# A helical minibinder on a DUF4160 surface

The surface this binder covers belongs to a DUF4160 domain-containing protein from Bacteroidales. It consists of a helix bearing both hydrophobic and charged side chains, together with neighbouring loops and short stretches of strand.

Target sequence: MPKIFEYFGFIFYFFSNEHEPIHVHVIHGGKESIFDLIMMDGELVEIHVREKKGAEPLPEKDKRTAEEFIRKYHKNIIDKWVKFFVLKQSVRSTNIKKKL

Starting binder, 77 residues: MTEAERVKEQLLKYYDFYHKYYDDKPVLKALKEALNEVDELIESGDDDEEKLFAVLYKYINVLYIIVTEYDKYKKEQ

Predicted structure:
Amino acid sequence: MPKIFEYFGFIFYFFSNEHEPIHVHVIHGGKESIFDLIMMDGELVEIHVREKKGAEPLPEKDKRTAEEFIRKYHKNIIDKWVKFFVLKQSVRSTNIKKKL
Amino acid sequence: MTEAERVKEQLLKYYDFYHKYYDDKPVLKALKEALNEVDELIESGDDDEEKLFAVLYKYINVLYIIVTEYDKYKKEQ
């Protein structure tokens, strides 16, 4: 379950590859939500937010921040997903220190 | 071995697995197209990883389908 990004206390990580949409788990302040990246023809067309069973969901402000991050960095997220799941390589977390 | 050659080797494993157990012609055709694009990079001697990942990004939905089934298969062996 690799951590892939850190952003001002937000943690982004992959959990498992058991669902059709590519997804990222996002933690902030001990709360967690899951973000599905809906891809079509190599483009990100939608982000769907869903809740993790047993976790307190991200508040709406944090969901908006996470969605903004994911839209800006979605190509980098997909690159890490390919490295980890497709190519079976380890991935490192990238700490983003520049505000969105 | 170059990263493109490593990618080709892994994609061939996915193709051999998927075509053996699934009759999903659109998915198999798309994977073959991805293999052809990777082969073009290898033949040109182009070792630009950004170009290689752009190919994989283009086929991400197909790769997602196959990898999900492949990982289940490998876990059960």

The binder lays its helix 3 across this surface, while its helix 1 meets the end of the target helix. All structures and binding changes here come from computation, and none from laboratory measurement. Each trial makes one or two swaps in the best design so far, the incumbent, and is compared with it.

## Along helix 3

Problem: Binder Thr68 only grazes target Asn17. What does T68N, which supplies an amide, do here?

Solution: Predicted binding is about the same, and the starting design remains the incumbent. Asn68 forms a hydrogen bond to Asn17, which perhaps only replaces bonds to water.

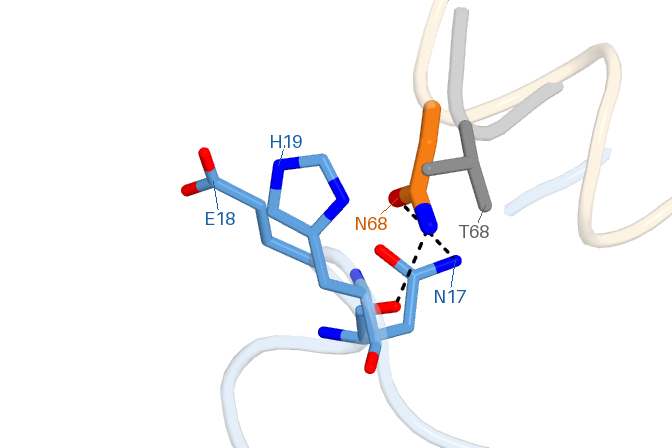
T68N near target Asn17, Glu18 and His19, with the old side chain gray, the new one orange and target residues blue. In every panel, a dashed line is a polar contact in that particular model; the text goes by what most predictions agree on, which may be fewer bonds.

Problem: Binder Leu56 rests against target Val82. How does the shorter side chain of L56V fare?

Solution: The variant is predicted to bind more weakly. Val56 still reaches Val82, and binder Glu49 gains a salt bridge to target Lys83, but valine probably fills the space less well.

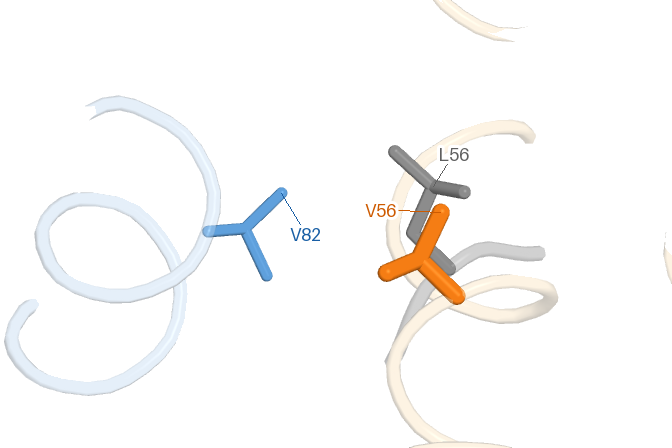
L56V beside target Val82.

Problem: Binder Tyr57 lies against target Met39, Gly42, Lys75 and Ile78 and hydrogen-bonds to His74, while binder Ile65 brushes target Glu20. What follows from Y57V/I65H?

Solution: This design is predicted to bind far more tightly and becomes the incumbent. Val57 touches Gly42 and Ile78, His65 has no lasting partner, and binder Leu56 now reaches target Leu87. Removing the ring may let the helix settle better, though neither swap can be credited alone.

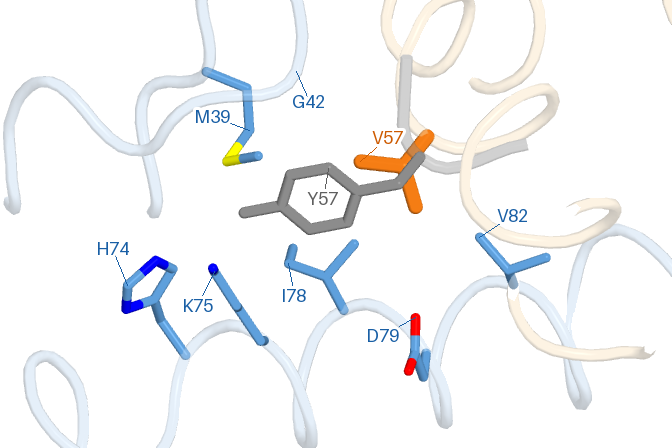
Y57V among target Met39, Gly42, His74, Lys75 and Ile78.

## The rim and the patch around target Trp81

Problem: On helix 1, binder Glu3 hydrogen-bonds to target Gln89; on helix 3, Asp71 forms a salt bridge with target Lys88. What happens with E3N/D71W?

Solution: Much weaker binding is predicted. Asn3 hardly reaches Gln89, Trp71 leans on target Phe85, and binder Tyr14 leaves target Val86. The aromatic contact apparently cannot repay these losses, though the two swaps are not separated.

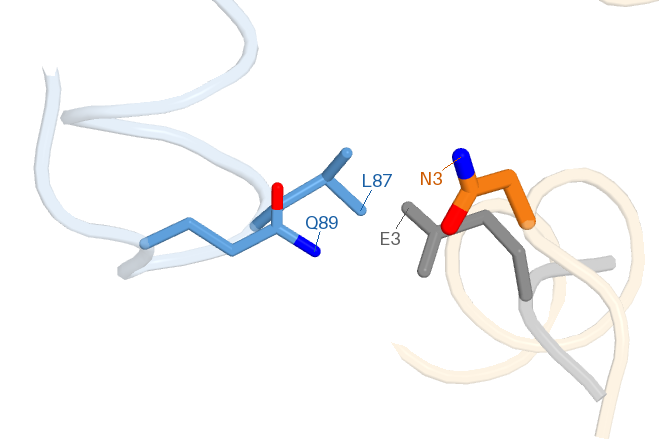
E3N with target Leu87 and Gln89.

Problem: Binder Ile60, midway along helix 3, nestles among target Ile22, Met39, Ile78 and Trp81. How does this hydrophobic patch respond to I60W?

Solution: The design is predicted to bind far more weakly. The binder shifts, and Trp60 meets target Glu20, Pro21, Ile22 and Trp81, abandoning Met39 and Ile78. The indole is probably too large for isoleucine's place.

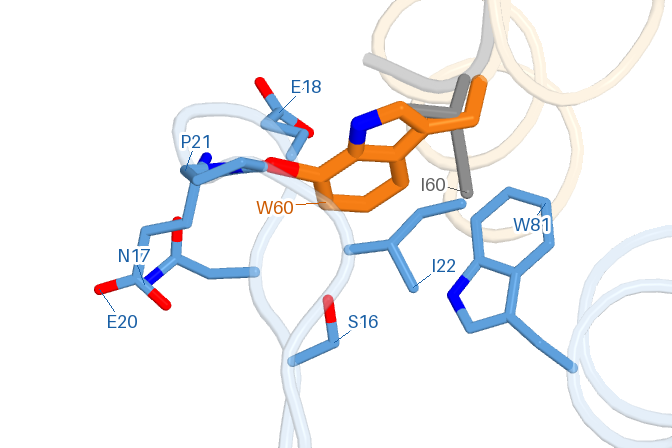
I60W near target Glu20, Pro21, Ile22 and Trp81, with the old binder laid onto the new pose.

Problem: Further along helix 3, Val67 contacts target Phe85 and Val86. What does a carboxylate do there, in V67D?

Solution: Predicted binding weakens sharply. Asp67 hydrogen-bonds to target Asn17 and touches Trp81, in place of valine's contacts. Taking a charge out of water beside nonpolar groups likely costs more than the bond returns.

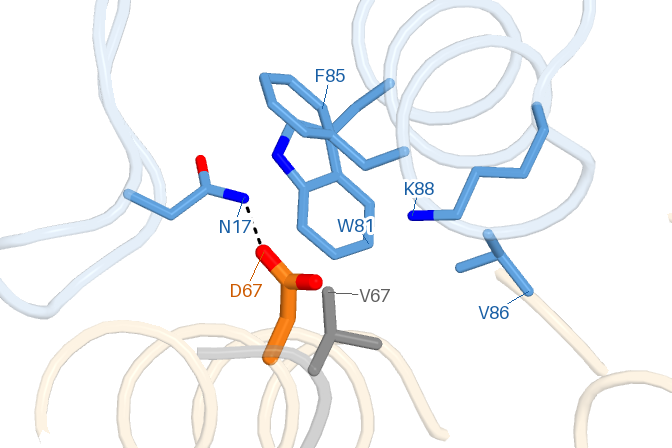
V67D amid target Asn17, Trp81, Phe85 and Val86.

Problem: In this incumbent, binder Thr68 hydrogen-bonds to the backbone of target Asn17 and touches Glu18, while binder Ile66 has no regular target partner. What of I66V/T68N?

Solution: The pair is predicted to bind more weakly. Val66 stays clear of the target, and Asn68 only skims Asn17 and Glu18. T68N was neutral earlier, so the cost may come from having a backbone bond to lose now, or from I66V.

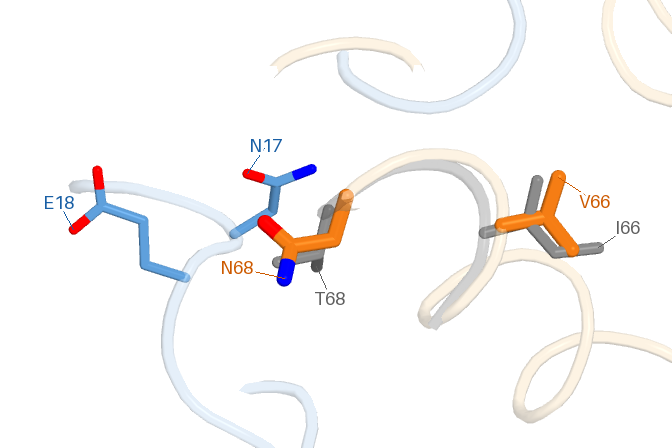
T68N and I66V, with target Asn17 and Glu18.

## The face of the target helix

Problem: Tyr14 on binder helix 1 touches target Val86 and hydrogen-bonds to its backbone; Asp24, in a binder loop, makes no lasting target contact. How does Y14F/D24N compare?

Solution: Weaker binding is predicted. Phe14 still touches Val86 but lacks the hydroxyl for the bond, and Asn24 remains unengaged. Binder Phe53 and Leu56 also lose target Leu87, so looser packing may contribute.

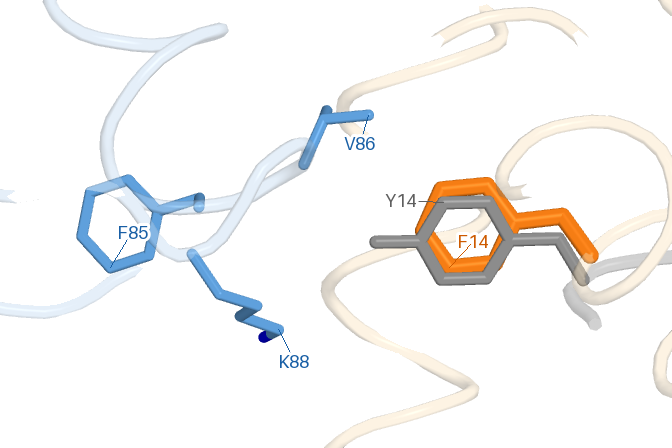
Y14F beside target Phe85, Val86 and Lys88.

Problem: Val7 on binder helix 1 meets target Leu87, and Phe53 on helix 3 spans target Asp79, Val82, Lys83 and Leu87. One grows and one shrinks in V7L/F53V: with what result?

Solution: The variant is predicted to bind more weakly. Leu7 keeps Leu87, but Val53 reaches only Asp79 and Lys83. Losing the ring's hydrophobic contacts is a plausible cause, although V7L is not tested alone.

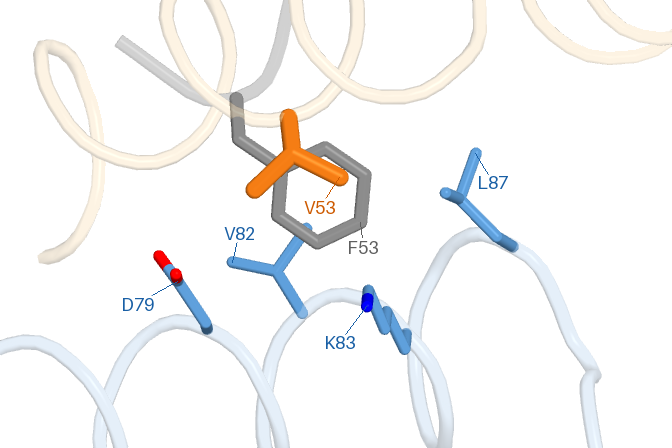
F53V facing target Asp79, Val82, Lys83 and Leu87.

Problem: Return to binder Ile60, among target Ile22, Met39, Ile78 and Trp81. What should we expect of I60E?

Solution: The modelled binding is much weaker. Glu60 retains only Ile22, and binder Asn61 loses its hydrogen bond to the target Met39 backbone. Taken with I60W, this suggests that the patch selects for both size and nonpolar character.

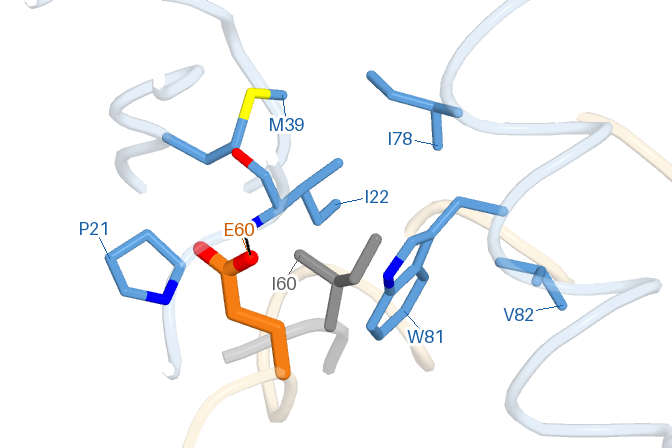
I60E among target Ile22, Met39, Ile78 and Trp81.

Problem: Binder Val7 sits against target Leu87. What comes of V7E?

Solution: This variant is predicted to bind far more weakly. It cannot be placed reliably on the target, so its contacts are unknown. A charge presumably makes a poor neighbour for leucine.

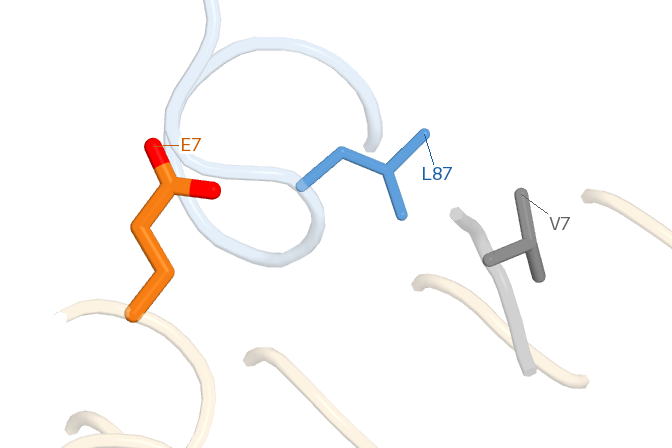
V7E near target Leu87, with the variant laid onto the earlier design's pose.

Problem: Binder Leu56 touches target Val82 and Leu87, while binder His65 has no settled contact. How does L56F/H65Q fare?

Solution: Predicted binding falls steeply, and no trustworthy arrangement of the complex emerges. Since valine also fares poorly at 56, leucine may be the size that fits, but H65Q could share the blame.

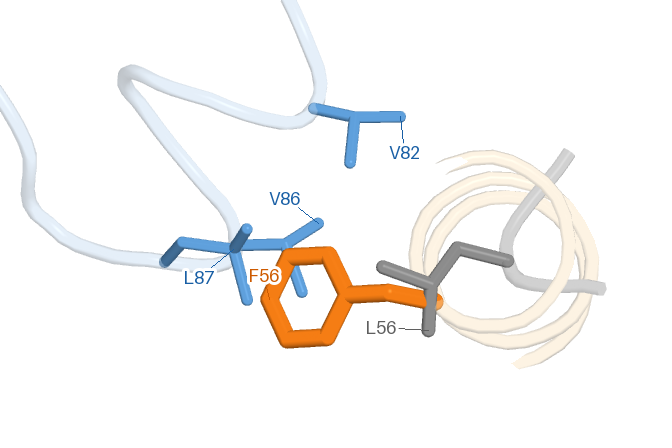
L56F near target Val82, Val86 and Leu87, overlaid on the earlier design's pose.

Problem: Consider binder Val7 and its contact with target Leu87 again. What does an aromatic ring do, in V7Y?

Solution: Predicted binding is essentially unchanged, so the incumbent stays. Tyr7 reaches target Val82, Val86 and Leu87, while binder Glu3 and Tyr14 lose their hydrogen bonds to the target. Gains and losses may cancel.

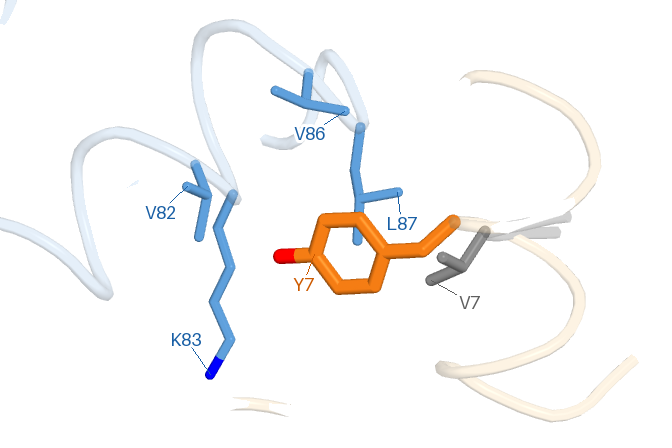
V7Y with target Val82, Lys83, Val86 and Leu87.

Problem: Binder Phe53 covers target Val82 and Leu87 as well as the charged Asp79 and Lys83. How does F53E suit this mixed surface?

Solution: The design is predicted to bind more weakly. Glu53 forms a salt bridge with Lys83 but lies near the like charge of Asp79. That repulsion and the lost hydrophobic cover probably outweigh the pairing.

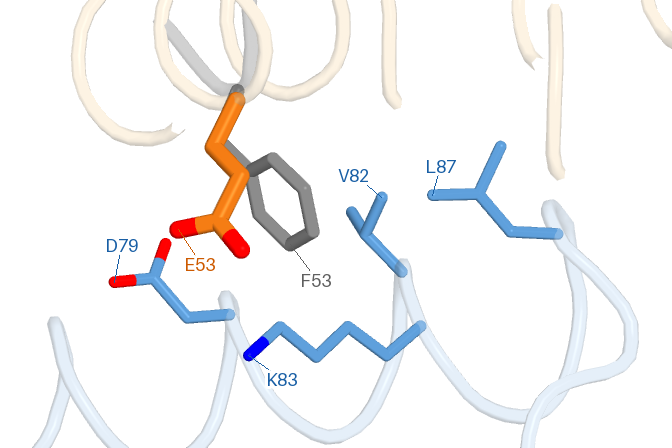
F53E facing target Asp79, Val82, Lys83 and Leu87.

## The target loops and their borders

Problem: On helix 3, binder Lys58 just brushes target Gly42, and Thr68 engages the target's Asn17 backbone and Glu18. What does K58S/T68Q bring?

Solution: Far weaker binding is predicted. Neither new residue holds a contact, and the binder shifts, parting its Ile60 from target Ile78 and its Val67 from target Phe85. Threonine may help seat this end of the helix, though the swaps are not tested apart.

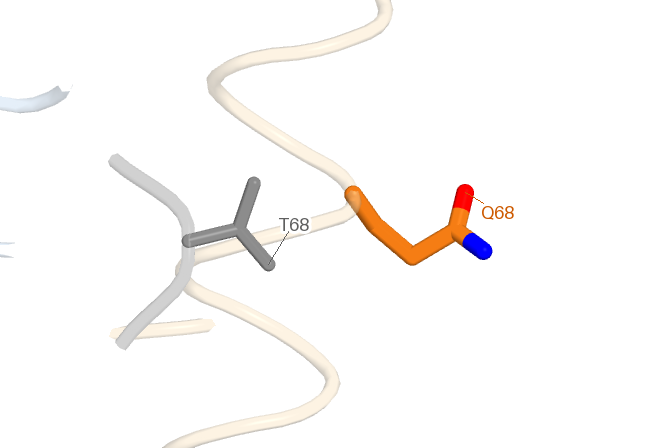
T68Q, with the old binder laid onto the new pose and no target residue near enough to draw.

Problem: Binder Tyr14 touches target Val86 and bonds to its backbone, while binder Lys58 grazes target Gly42. Where does Y14D/K58F lead?

Solution: It is predicted to bind much more weakly. The placement is too uncertain for contacts to explain why. Aspartate may be ill suited beside Val86, but Phe58 could also interfere.

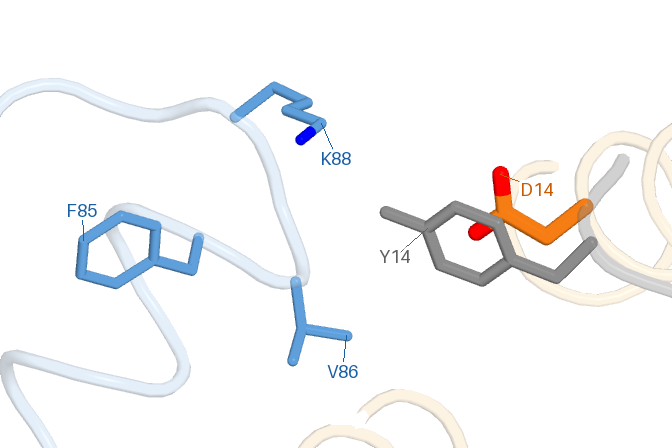
Y14D near target Phe85, Val86 and Lys88, overlaid on the earlier design's pose.

Problem: Tyr64 on binder helix 3 lies against target Asn17, Glu20, Pro21, Ile22 and Trp81, hydrogen-bonding to the Glu20 backbone. Binder Glu3 bonds to target Gln89. What is the effect of E3N/Y64F?

Solution: Predicted binding weakens. Phe64 keeps the ring's contacts and adds target His19, but both hydrogen bonds disappear as Asn3 disengages. Either loss could account for the drop.

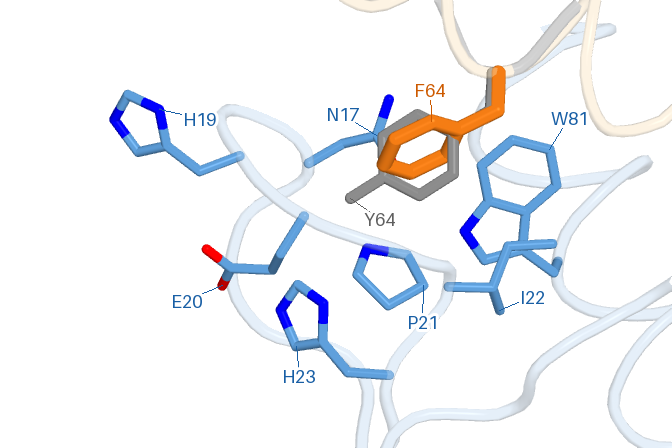
Y64F among target Asn17, His19, Glu20, Pro21, Ile22 and Trp81.

Problem: Binder Val57 touches target Gly42 and Ile78. How does the long, positively charged side chain of V57R fare?

Solution: The design is predicted to bind more tightly and takes over as incumbent. Arg57 lies along target Lys75, Ile78 and Asp79 and forms a salt bridge with Asp79, which apparently outweighs the like charge of Lys75. Its flexible chain may fit where a rigid tyrosine sits less easily. Binder Tyr14 loses target Val86 as binder Gln10 picks it up, so that particular pairing seems replaceable.

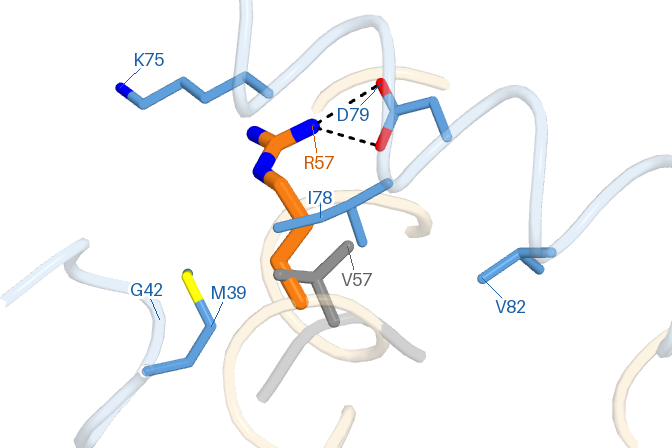
V57R with target Gly42, Lys75, Ile78 and Asp79.

## The whole interface

The best design overall carries Y57R/I65H, with Arg57 reached by way of valine. It is predicted to bind far more tightly than the start, through a confidently modelled interface in which binder His65 now hydrogen-bonds to target Glu20.

Final sequence: MTEAERVKEQLLKYYDFYHKYYDDKPVLKALKEALNEVDELIESGDDDEEKLFAVLRKYINVLYHIVTEYDKYKKEQ

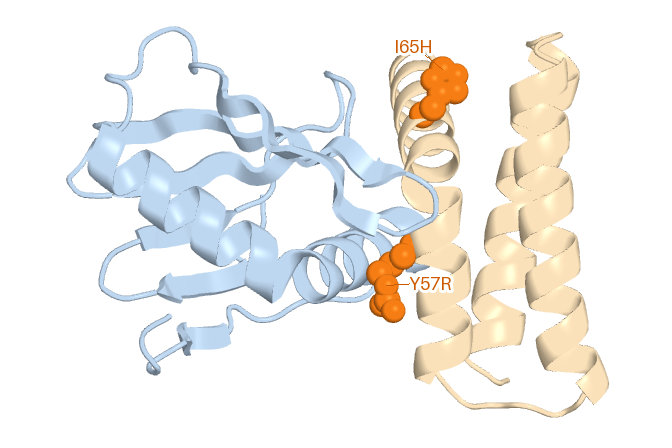
The final complex, with the target pale blue, the binder pale orange and side chains that differ from the start as orange spheres.

The predictions favor a hydrophobic stripe on binder helix 3: isoleucine at 60 for the target's Ile22, Met39, Ile78 and Trp81 patch, phenylalanine at 53 and leucine at 56 over target Val82, and valine at 67 near target Trp81. On helix 1, position 7 needs a side chain that can cover target Leu87, with valine and tyrosine doing about equally well.

Around that stripe, they favor arginine at binder position 57, paired with target Asp79. They also lean toward keeping binder Tyr64 and Thr68, whose hydroxyls reach the backbone of a target loop, along with binder Glu3, Tyr14 and Asp71, though this evidence comes from paired swaps.

They disfavor acidic side chains at binder positions 7, 53, 60 and 67, tryptophan at 60, and shortening Leu56 to valine. On this surface, a new hydrogen bond or salt bridge is not expected to pay when it displaces well-fitted hydrophobic packing.